The starting design was a 121-residue nanobody (VHH), modelled against a bacterial DUF433 domain-containing protein.

Target sequence: MKPKEIDYLHITVDKNICGGRPIIKGTRTSVANIAGYYLMGLTPEEIQRELPHLNLSQVFDALAFYLDHRETIDREIEQDREEVVSIEFPAGKY

Starting nanobody: QVQLVETGGGLVQPGGSLRLSCTASGFTLNGGTMNWVRQAPGKGLEWLSSIVLRTGATTYADSVKGRFTISRDNAKNTLYLQMNSLQPDDTAVYFCARSEGPFLPSGMGYWGQGTQVTVSS

Backbone model:
């Protein structure tokens, strides 16, 4: 009898959210966003403070997912740094 | 009302330095992430640097690492970008922006109106 495979409890994809990138279930927060903080040197607890809608389990789950999928998530982080993503500005002048 | 205003742009010769300022009003620079981005003539936006306000953690694009330094003065509610060793390729309109993540694609960004930097001999 082979062991039951247990996936990441808090990670999902939704094609309508973040372009189908891995996210925290029930949120619009991507694994790439959480991993980006981690790579800047934030601890999981510091990351949770920046993302107060998440709990620490969700942060650790995203970091575990990141470490298991580094190549894919690193590419997403690089795209975020290079991509022009601004849908709405505050009511500013030209 | 939330507002970000950039100042400190101007004309500088190659190899020169400038310090840009971004003053926030309507909110305090105490949480979230502040960013510097630029737009060169005829090009898209390029992210340059971020600072996580709660921790002071910083990161830089490879193109400016070692030349540019992001910082802030909480008492003046002001973000800075020190730019050294400027080259003609650094010519752009420079913006500050607030995001709720370590990168601008968060979609909840507040943007200033920008300040022009021109590097020309």
């Amino acid at each position: 009898m082979k062991p039951k495979e247990i996936d990441y409890l808090h990670i999902t994809v939704d094609k309508n959210i973040c372009g189908g990138r891995p996210i925290i279930k029930g949120t619009r927060t991507s694994v790439a966003n959480i991993a980006g903080y981690y790579l800047m040197g934030l601890t999981p607890e510091e990351i949770q403070r920046e993302l107060p809608h998440l709990n620490l389990s969700q942060v650790f789950d995203a970091l575990a997912f990141y470490l298991d999928h580094r190549e894919t998530i690193d590419r997403e982080i690089e795209q975020d740094r290079e991509e022009v993503v601004s849908i709405e500005f505050p009511a500013g002048k030209y | 009302q939330v507002q970000l205003v950039e100042t400190g742009g101007g004309l500088v010769q190659p190899g020169g330095s400038l310090r840009l300022s971004c003053t926030a009003s309507g909110f305090t620079l105490n949480g979230g992430t502040m960013n510097w981005v630029r737009q060169a003539p005829g090009k898209g936006l390029e992210w340059l640097s971020s600072i996580v306000l709660r921790t002071g953690a910083t990161t830089y694009a490879d193109s400016v690492k070692g030349r540019f330094t992001i910082s802030r003065d909480n008492a003046k509610n002001t973000l800075y970008l020190q730019m050294n060793s400027l080259q003609p390729d650094d010519t752009a309109v420079y913006f500050c922006a607030r995001s709720e993540g370590p990168f601008l694609p968060s979609g909840m960004g507040y943007w200033g109106q920008g300040t022009q930097v021109t590097v020309s001999s």

Residues are numbered sequentially along each chain, not by an antibody scheme. Every structure and outcome here came from computation, and none was measured in an assay.

The nanobody rested on the target through two binding loops, CDR2 and CDR3, and part of its framework. In CDR2, Val52 sat among the target's Tyr37, Met40, Leu42 and Glu50, and Arg54 formed a salt bridge with that glutamate. In CDR3, Pro102 lay against the target helix bearing Asn33, Gly36 and Tyr37, while Phe103 reached target Gly36, Ile77, Asp80 and Arg81. Framework residues Leu45, Trp47 and Trp111 met target Val84, Arg81 and Phe89, respectively.

Each trial was built on, and compared with, the best design so far, called the reference.

## Trial 1: positions 32, 100 and 103

Gly32Lys/Glu100Trp/Phe103Glu was predicted to be strongly deleterious. In the reference, binder Gly32 grazed target Glu50, and binder Glu100 had a backbone hydrogen bond to target Tyr37. The variant could not be placed reliably. Replacing Phe103 with an acid beside target Asp80 may have caused repulsion, but the three changes cannot be separated.

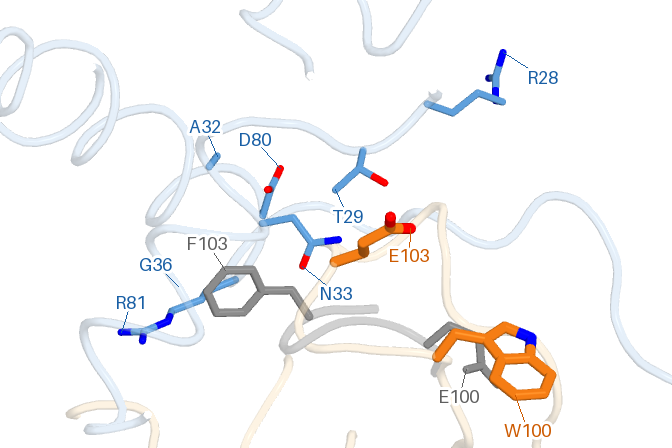
Phe103Glu and Glu100Trp are laid onto the reference pose near target Asn33, Asp80 and Arg81, with old side chains gray, new ones orange and target residues blue. Only one of the repeated predictions is pictured each time, with dashes for its possible hydrogen bonds; a bond that most other predictions lack is treated as absent in the text.

## Trial 2: positions 32, 55 and 105

Gly32His/Thr55Ile/Pro105Lys was expected to hurt. Of the replaced residues, only Thr55 had substantial contacts, with target Leu42 and Glu46. All three changes added bulk, but without a dependable pose the contacts offered no explanation.

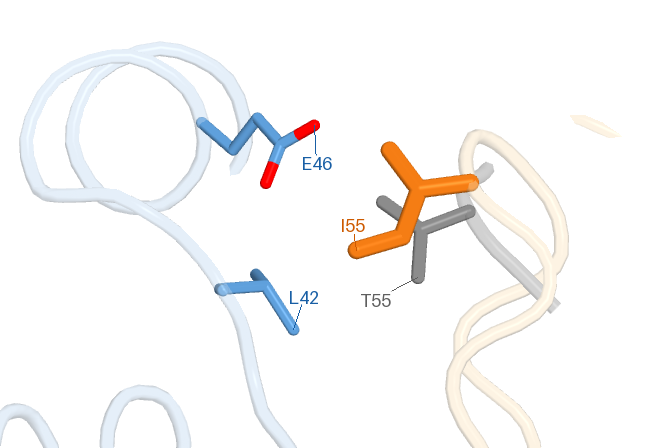
Thr55Ile is shown beside target Leu42 and Glu46.

## Trial 3: positions 54, 101 and 105

The prediction for Arg54His/Gly101Leu/Pro105Tyr was deleterious. Binder Arg54 had lain against target Arg49 and paired with Glu50, while binder Gly101 had skimmed target Asn33 and Tyr37. Histidine is shorter than arginine and mostly uncharged, so it would probably sustain the salt bridge poorly, although the new pose was too uncertain to show this.

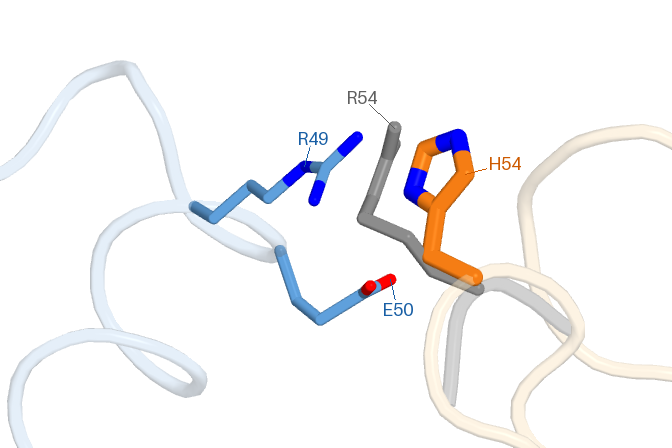
Arg54His appears with target Arg49 and Glu50.

## Trial 4: positions 32, 33 and 59

Gly32Asn/Thr33Asp/Thr59Glu was expected to hurt considerably. Binder Thr33 had lightly touched target Tyr37, and binder Thr59 had rested on target Met40. No reliable pose emerged. One possible reason is that two new carboxylates would have to shed water beside a largely nonpolar patch.

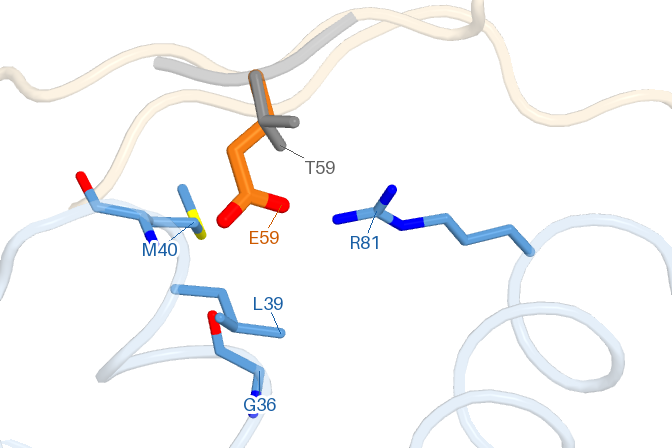
Thr59Glu is overlaid on the reference pose near target Leu39, Met40 and Arg81.

## Trial 5: positions 32, 52 and 54

Together, Gly32Ala/Val52Leu/Arg54His were predicted to be deleterious. The changes lengthened the side chain nestled against target Tyr37, Met40 and Leu42, and again removed the arginine paired with target Glu50. Crowding or loss of charge might have contributed, but the variant's placement was unresolved.

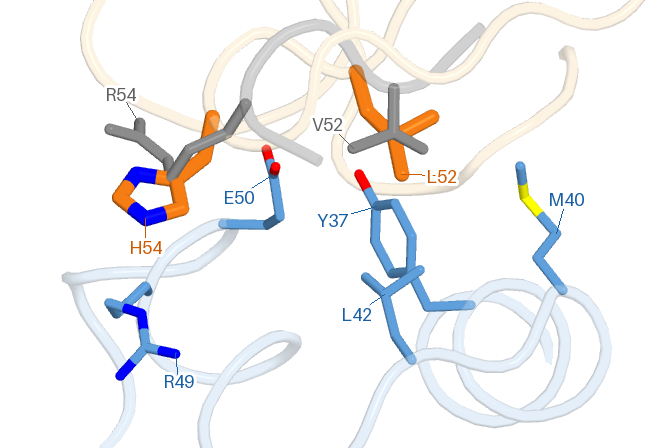
Val52Leu and Arg54His are shown among target Tyr37, Met40, Leu42, Arg49 and Glu50.

## Trial 6: position 52

On its own, Val52Thr was expected to hurt. Threonine resembles valine in shape but trades a methyl for a hydroxyl. It kept contact with target Tyr37, Met40 and Glu50 and lost Leu42.

The nanobody also shifted. Its Leu53 and Arg54 gained backbone-mediated hydrogen bonds to the target's Arg49–Glu50 stretch, but the salt bridge broke and binder Tyr110 left target Pro90. In this setting, the new bonds apparently did not repay the losses.

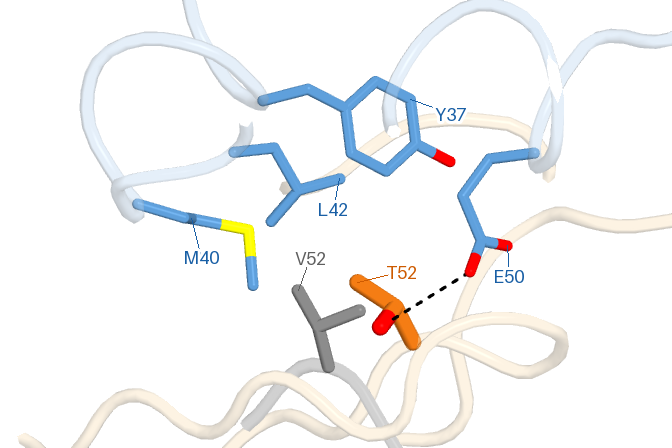
Val52Thr is shown against target Tyr37, Met40, Leu42 and Glu50.

## Trial 7: positions 54, 101 and 110

Arg54Thr/Gly101Arg/Tyr110Phe had a deleterious predicted effect. It removed the salt-bridging arginine, put a long cation where glycine had skimmed target Asn33 and Tyr37, and took the hydroxyl off the ring touching target Pro90. With no trustworthy pose, the cause remained open, and the starting design was still the reference.

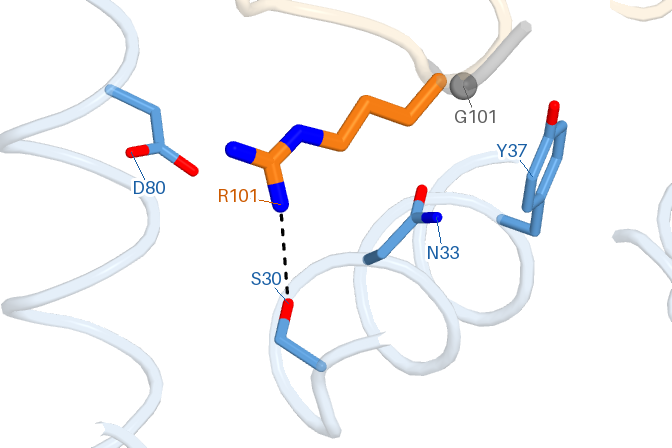
Gly101Arg is drawn with target Ser30, Asn33, Tyr37 and Asp80.

## Trial 8: positions 31, 55 and 103

Gly31Tyr/Thr55Ser/Phe103Gly was predicted to be beneficial and became the reference. Where Gly31 in CDR1 had made no consistent contact, tyrosine lay against target Glu50 and Pro52. Binder Ser55 kept target Leu42, gave up Glu46 and gained a backbone hydrogen bond to Glu50. Binder Gly103 surrendered the phenylalanine's packing and only brushed target Asp80.

The pose moved, allowing main-chain hydrogen bonds from binder Gly32 to target Glu50 and from binder Leu45 to target Glu83. Binder Arg54 lost its salt bridge, and Val52 lost touch with target Leu42. Aromatic rings stack well on proline, and removing a large CDR3 side chain may have let the nanobody settle differently, but no single change can take the credit.

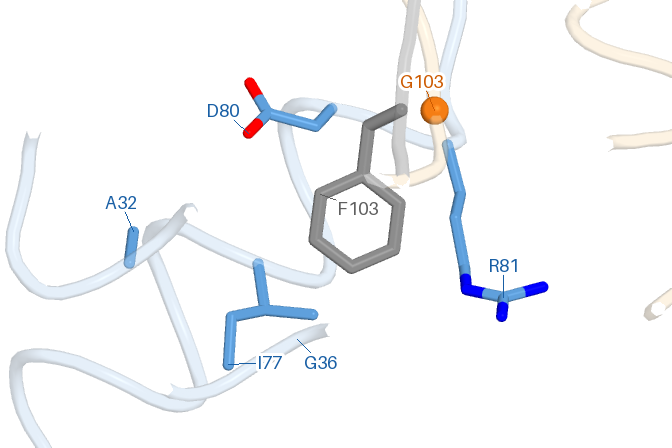
Phe103Gly is shown near target Gly36, Ile77, Asp80 and Arg81.

## Trial 9: positions 55 and 106

For Ser55Asn/Ser106Asp, the prediction was strongly deleterious. Binder Asn55 made only glancing contacts and lacked serine's backbone hydrogen bond to target Glu50. Binder Gly32 also lost its main-chain pairing with that glutamate. Binder Asp106 added little, just reaching target Cys18 and Arg28. The larger residue at 55 may have disturbed the bonding around Glu50, though the added charge could also have mattered.

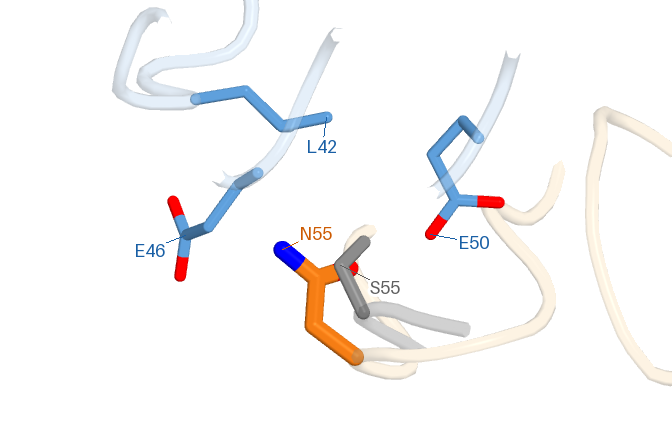
Ser55Asn appears beside target Leu42, Glu46 and Glu50.

## Trial 10: positions 29 and 52

Leu29Phe/Val52Thr was expected to help, and both changes were carried forward. Binder residue 29 had no lasting target contact before or after. Binder Thr52 retained target Tyr37, Met40 and Glu50 and added Leu42. Nearby, binder Ser55 gained a hydrogen bond to target Glu50, while binder Arg54 slipped off target Arg49.

Val52Thr alone had been unfavorable in trial 6. The pose adopted in trial 8 may have suited threonine better, or Phe29 may have helped indirectly by shaping CDR1. A change that fares badly in one background can still belong to an improvement in another.

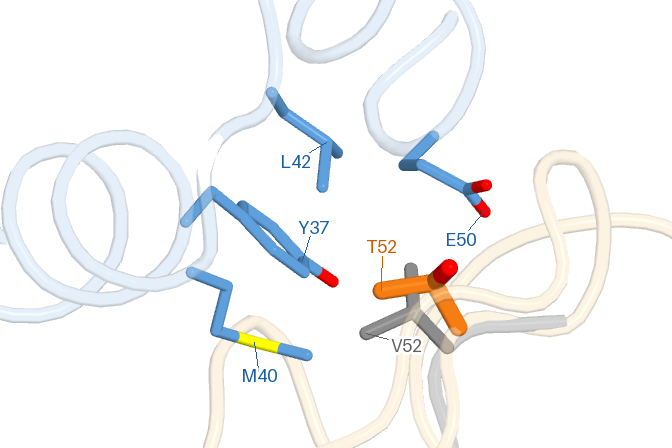
Val52Thr is drawn among target Tyr37, Met40, Leu42 and Glu50.

## Trial 11: positions 50 and 109

Ser50Thr/Gly109Ala was predicted to be highly deleterious. Binder residue 50 still only grazed target Met40, and binder Ala109 gained a backbone hydrogen bond to target Tyr94. The losses lay elsewhere. Binder Thr33 no longer bonded to target Tyr37, and binder Glu100 lost target Asn33 and Leu51 while gaining a backbone bond to Tyr37. The two added methyl groups seem to have acted indirectly, unsettling the middle of the interface.

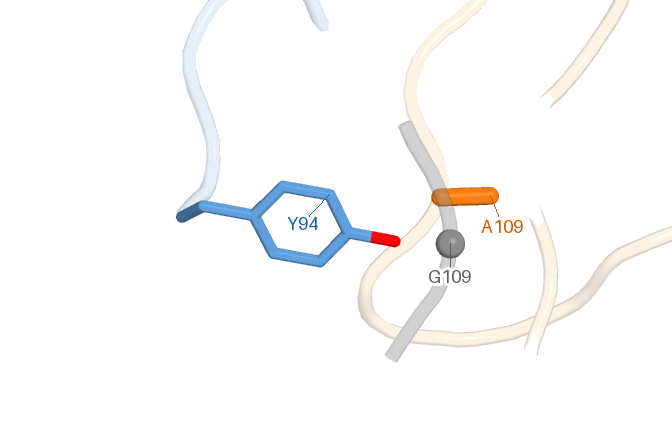
Gly109Ala is shown with target Tyr94.

## Trial 12: position 105

Pro105Ile was predicted to be beneficial and entered the reference. The proline had made no stable contact. Isoleucine lay against target Arg81 and Glu82 and formed backbone hydrogen bonds with Asp80. Its neighbor, binder Leu104, gave up its own main-chain bond to Asp80 and settled against target Ala32 and Ile77. Binder Arg54 also regained target Arg49.

Proline restricts the backbone and has no amide hydrogen to donate. Replacing it plausibly let the loop pair with the target at a new position, while isoleucine supplied a nonpolar surface for the carbon stems of the charged target residues.

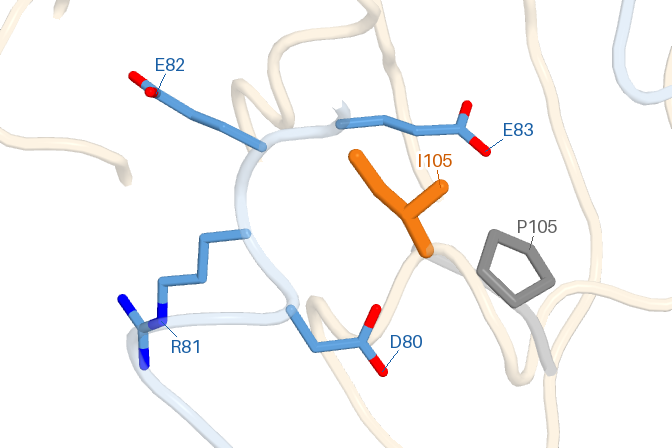
Pro105Ile is shown alongside target Asp80, Arg81, Glu82 and Glu83.

## Trial 13: position 31

Tyr31Ile was expected to hurt badly. Isoleucine still touched target Pro52 but no longer Glu50, and binder Trp111 lost target Pro90. This isolated change suggests that hydrophobicity alone was insufficient here, and that tyrosine's broad ring mattered because it spanned both Glu50 and Pro52.

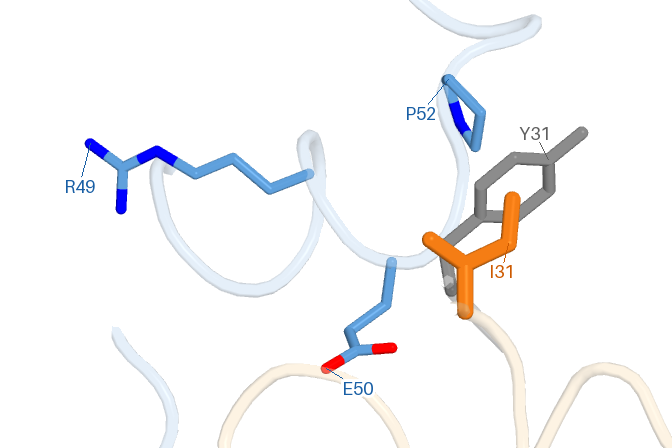
Tyr31Ile appears with target Arg49, Glu50 and Pro52.

## Trial 14: position 52

Thr52Ile drew a strongly deleterious prediction. In the current reference, threonine contacted target Tyr37, Met40 and Glu50, whereas isoleucine exchanged Glu50 for Leu42. The glutamate also lost its packing with binder Tyr31 and its hydrogen bonds with binder Gly32. A larger, wholly nonpolar side chain probably kept CDR1 from closing on Glu50. A size limit would also fit the leucine variant in trial 5, although that carried other changes.

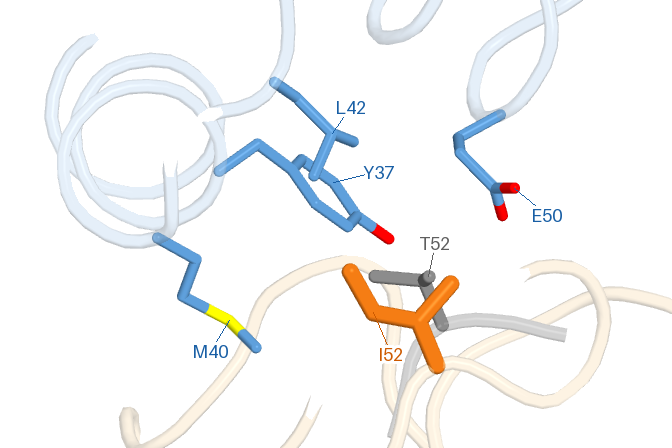
Thr52Ile is shown amid target Tyr37, Met40, Leu42 and Glu50.

## Trial 15: position 54

Arg54Lys was predicted to be neutral, so the reference kept arginine. Lysine preserved the backbone hydrogen bond to target Glu50 but did not lie against target Arg49. That packing therefore seemed dispensable, at least with another long, positive side chain in place.

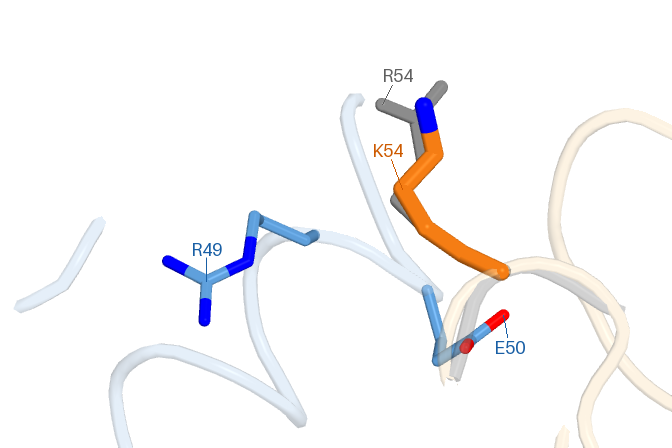
Arg54Lys is drawn beside target Arg49 and Glu50.

## Trial 16: positions 59, 101 and 105

Thr59Asn/Gly101Arg/Ile105His was expected to hurt severely. It replaced the threonine resting on target Met40, the small glycine near target Asn33 and Tyr37, and the isoleucine lying along target Asp80 to Glu82. Crowding by arginine or loss of the isoleucine's fit could have contributed, but no credible pose was available to distinguish them.

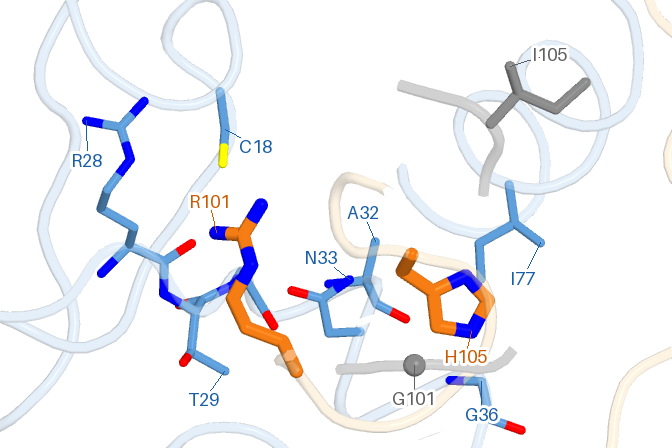
Ile105His and Gly101Arg are laid onto the reference pose near target Arg28, Thr29, Asn33 and Ile77.

## Trial 17: positions 50, 106 and 107

The predicted effect of Ser50Pro/Ser106Gly/Gly107Arg was strongly deleterious. In the reference, binder Ser106 hydrogen-bonded to target Arg21 and Asp80, and glycine kept neither contact. Binder Pro50 did press against target Met40, and binder Arg107 formed a salt bridge with target Glu83. However, the nanobody moved, breaking the main-chain bonds from its Gly32 and Leu45 to target Glu50 and Glu83. The new contacts apparently counted for less than the hydrogen-bond network that was lost.

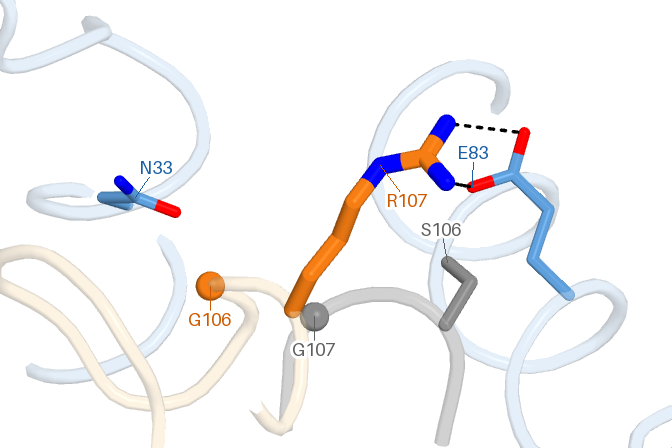
Ser106Gly and Gly107Arg are shown with target Asn33 and Glu83, with the old binder laid onto the new pose.

## Trial 18: positions 102 and 105

Pro102Met/Ile105His was expected to hurt greatly. Methionine touched the same target residues as proline: Gly36, Tyr37 and Met40. Histidine lost isoleucine's hydrogen bonds and packing, and scarcely reached target Asp80. As the pose shifted, binder Leu45 and Trp47 lost their main-chain bonds to target Glu83 and Arg81. The contacts point toward His105, but it was never tried alone, and losing proline's rigidity at 102 may also have mattered.

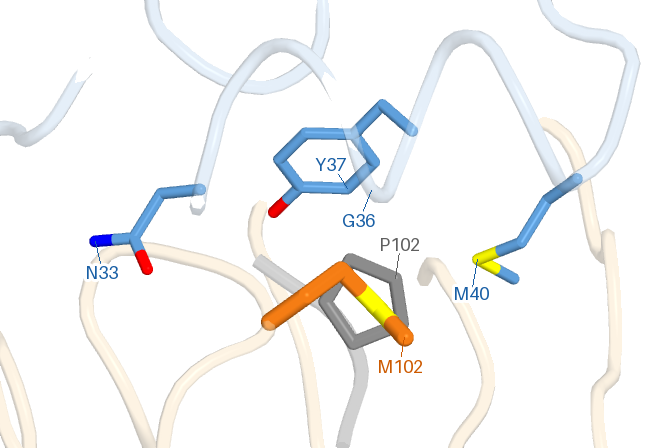
Pro102Met is shown against target Asn33, Gly36, Tyr37 and Met40.

## The resulting design

The best design was the reference established in trial 12, carrying Leu29Phe/Gly31Tyr/Val52Thr/Thr55Ser/Phe103Gly/Pro105Ile. It was predicted to be far better than the start, and its interface was modelled with confidence.

Final nanobody: QVQLVETGGGLVQPGGSLRLSCTASGFTFNYGTMNWVRQAPGKGLEWLSSITLRSGATTYADSVKGRFTISRDNAKNTLYLQMNSLQPDDTAVYFCARSEGPGLISGMGYWGQGTQVTVSS

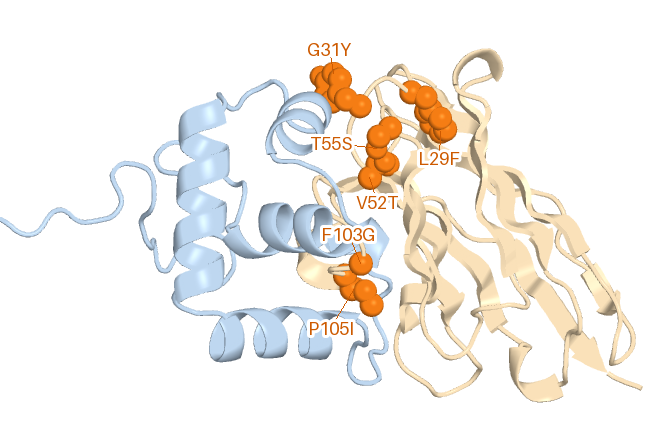
The whole final complex is shown with the target pale blue, the binder pale orange and the side chains that differ from the start as orange spheres.

## What the target wants from a binder

The predictions favored surrounding target Glu50 with CDR1 and CDR2. On the binder, that meant an aromatic tyrosine at 31 that also covered target Pro52, glycine at 32 for main-chain pairing, a compact threonine at 52 and a small hydrogen-bonding serine at 55. Position 54 accepted arginine or lysine. Next to this cluster, binder Thr33, Thr59, Glu100 and Pro102 engaged the target helix around Tyr37 and Met40.

They also favored backbone pairing along target Asp80 to Glu83, through binder Ile105 and framework Leu45 and Trp47. The preferred CDR3 had glycine at 103, aliphatic side chains at 104 and 105, and a serine at 106 bonding to target Arg21 and Asp80.

The clearest things to avoid were isoleucine at binder positions 31 and 52. Larger residues at 32, 55 or 101, acids at 33 or 59, and histidine at 105 appeared only in unfavorable combinations, so those warnings are less certain. Overall, the predictions favored preserving the backbone hydrogen bonds at both target patches over gaining a new contact, even a salt bridge, at their expense.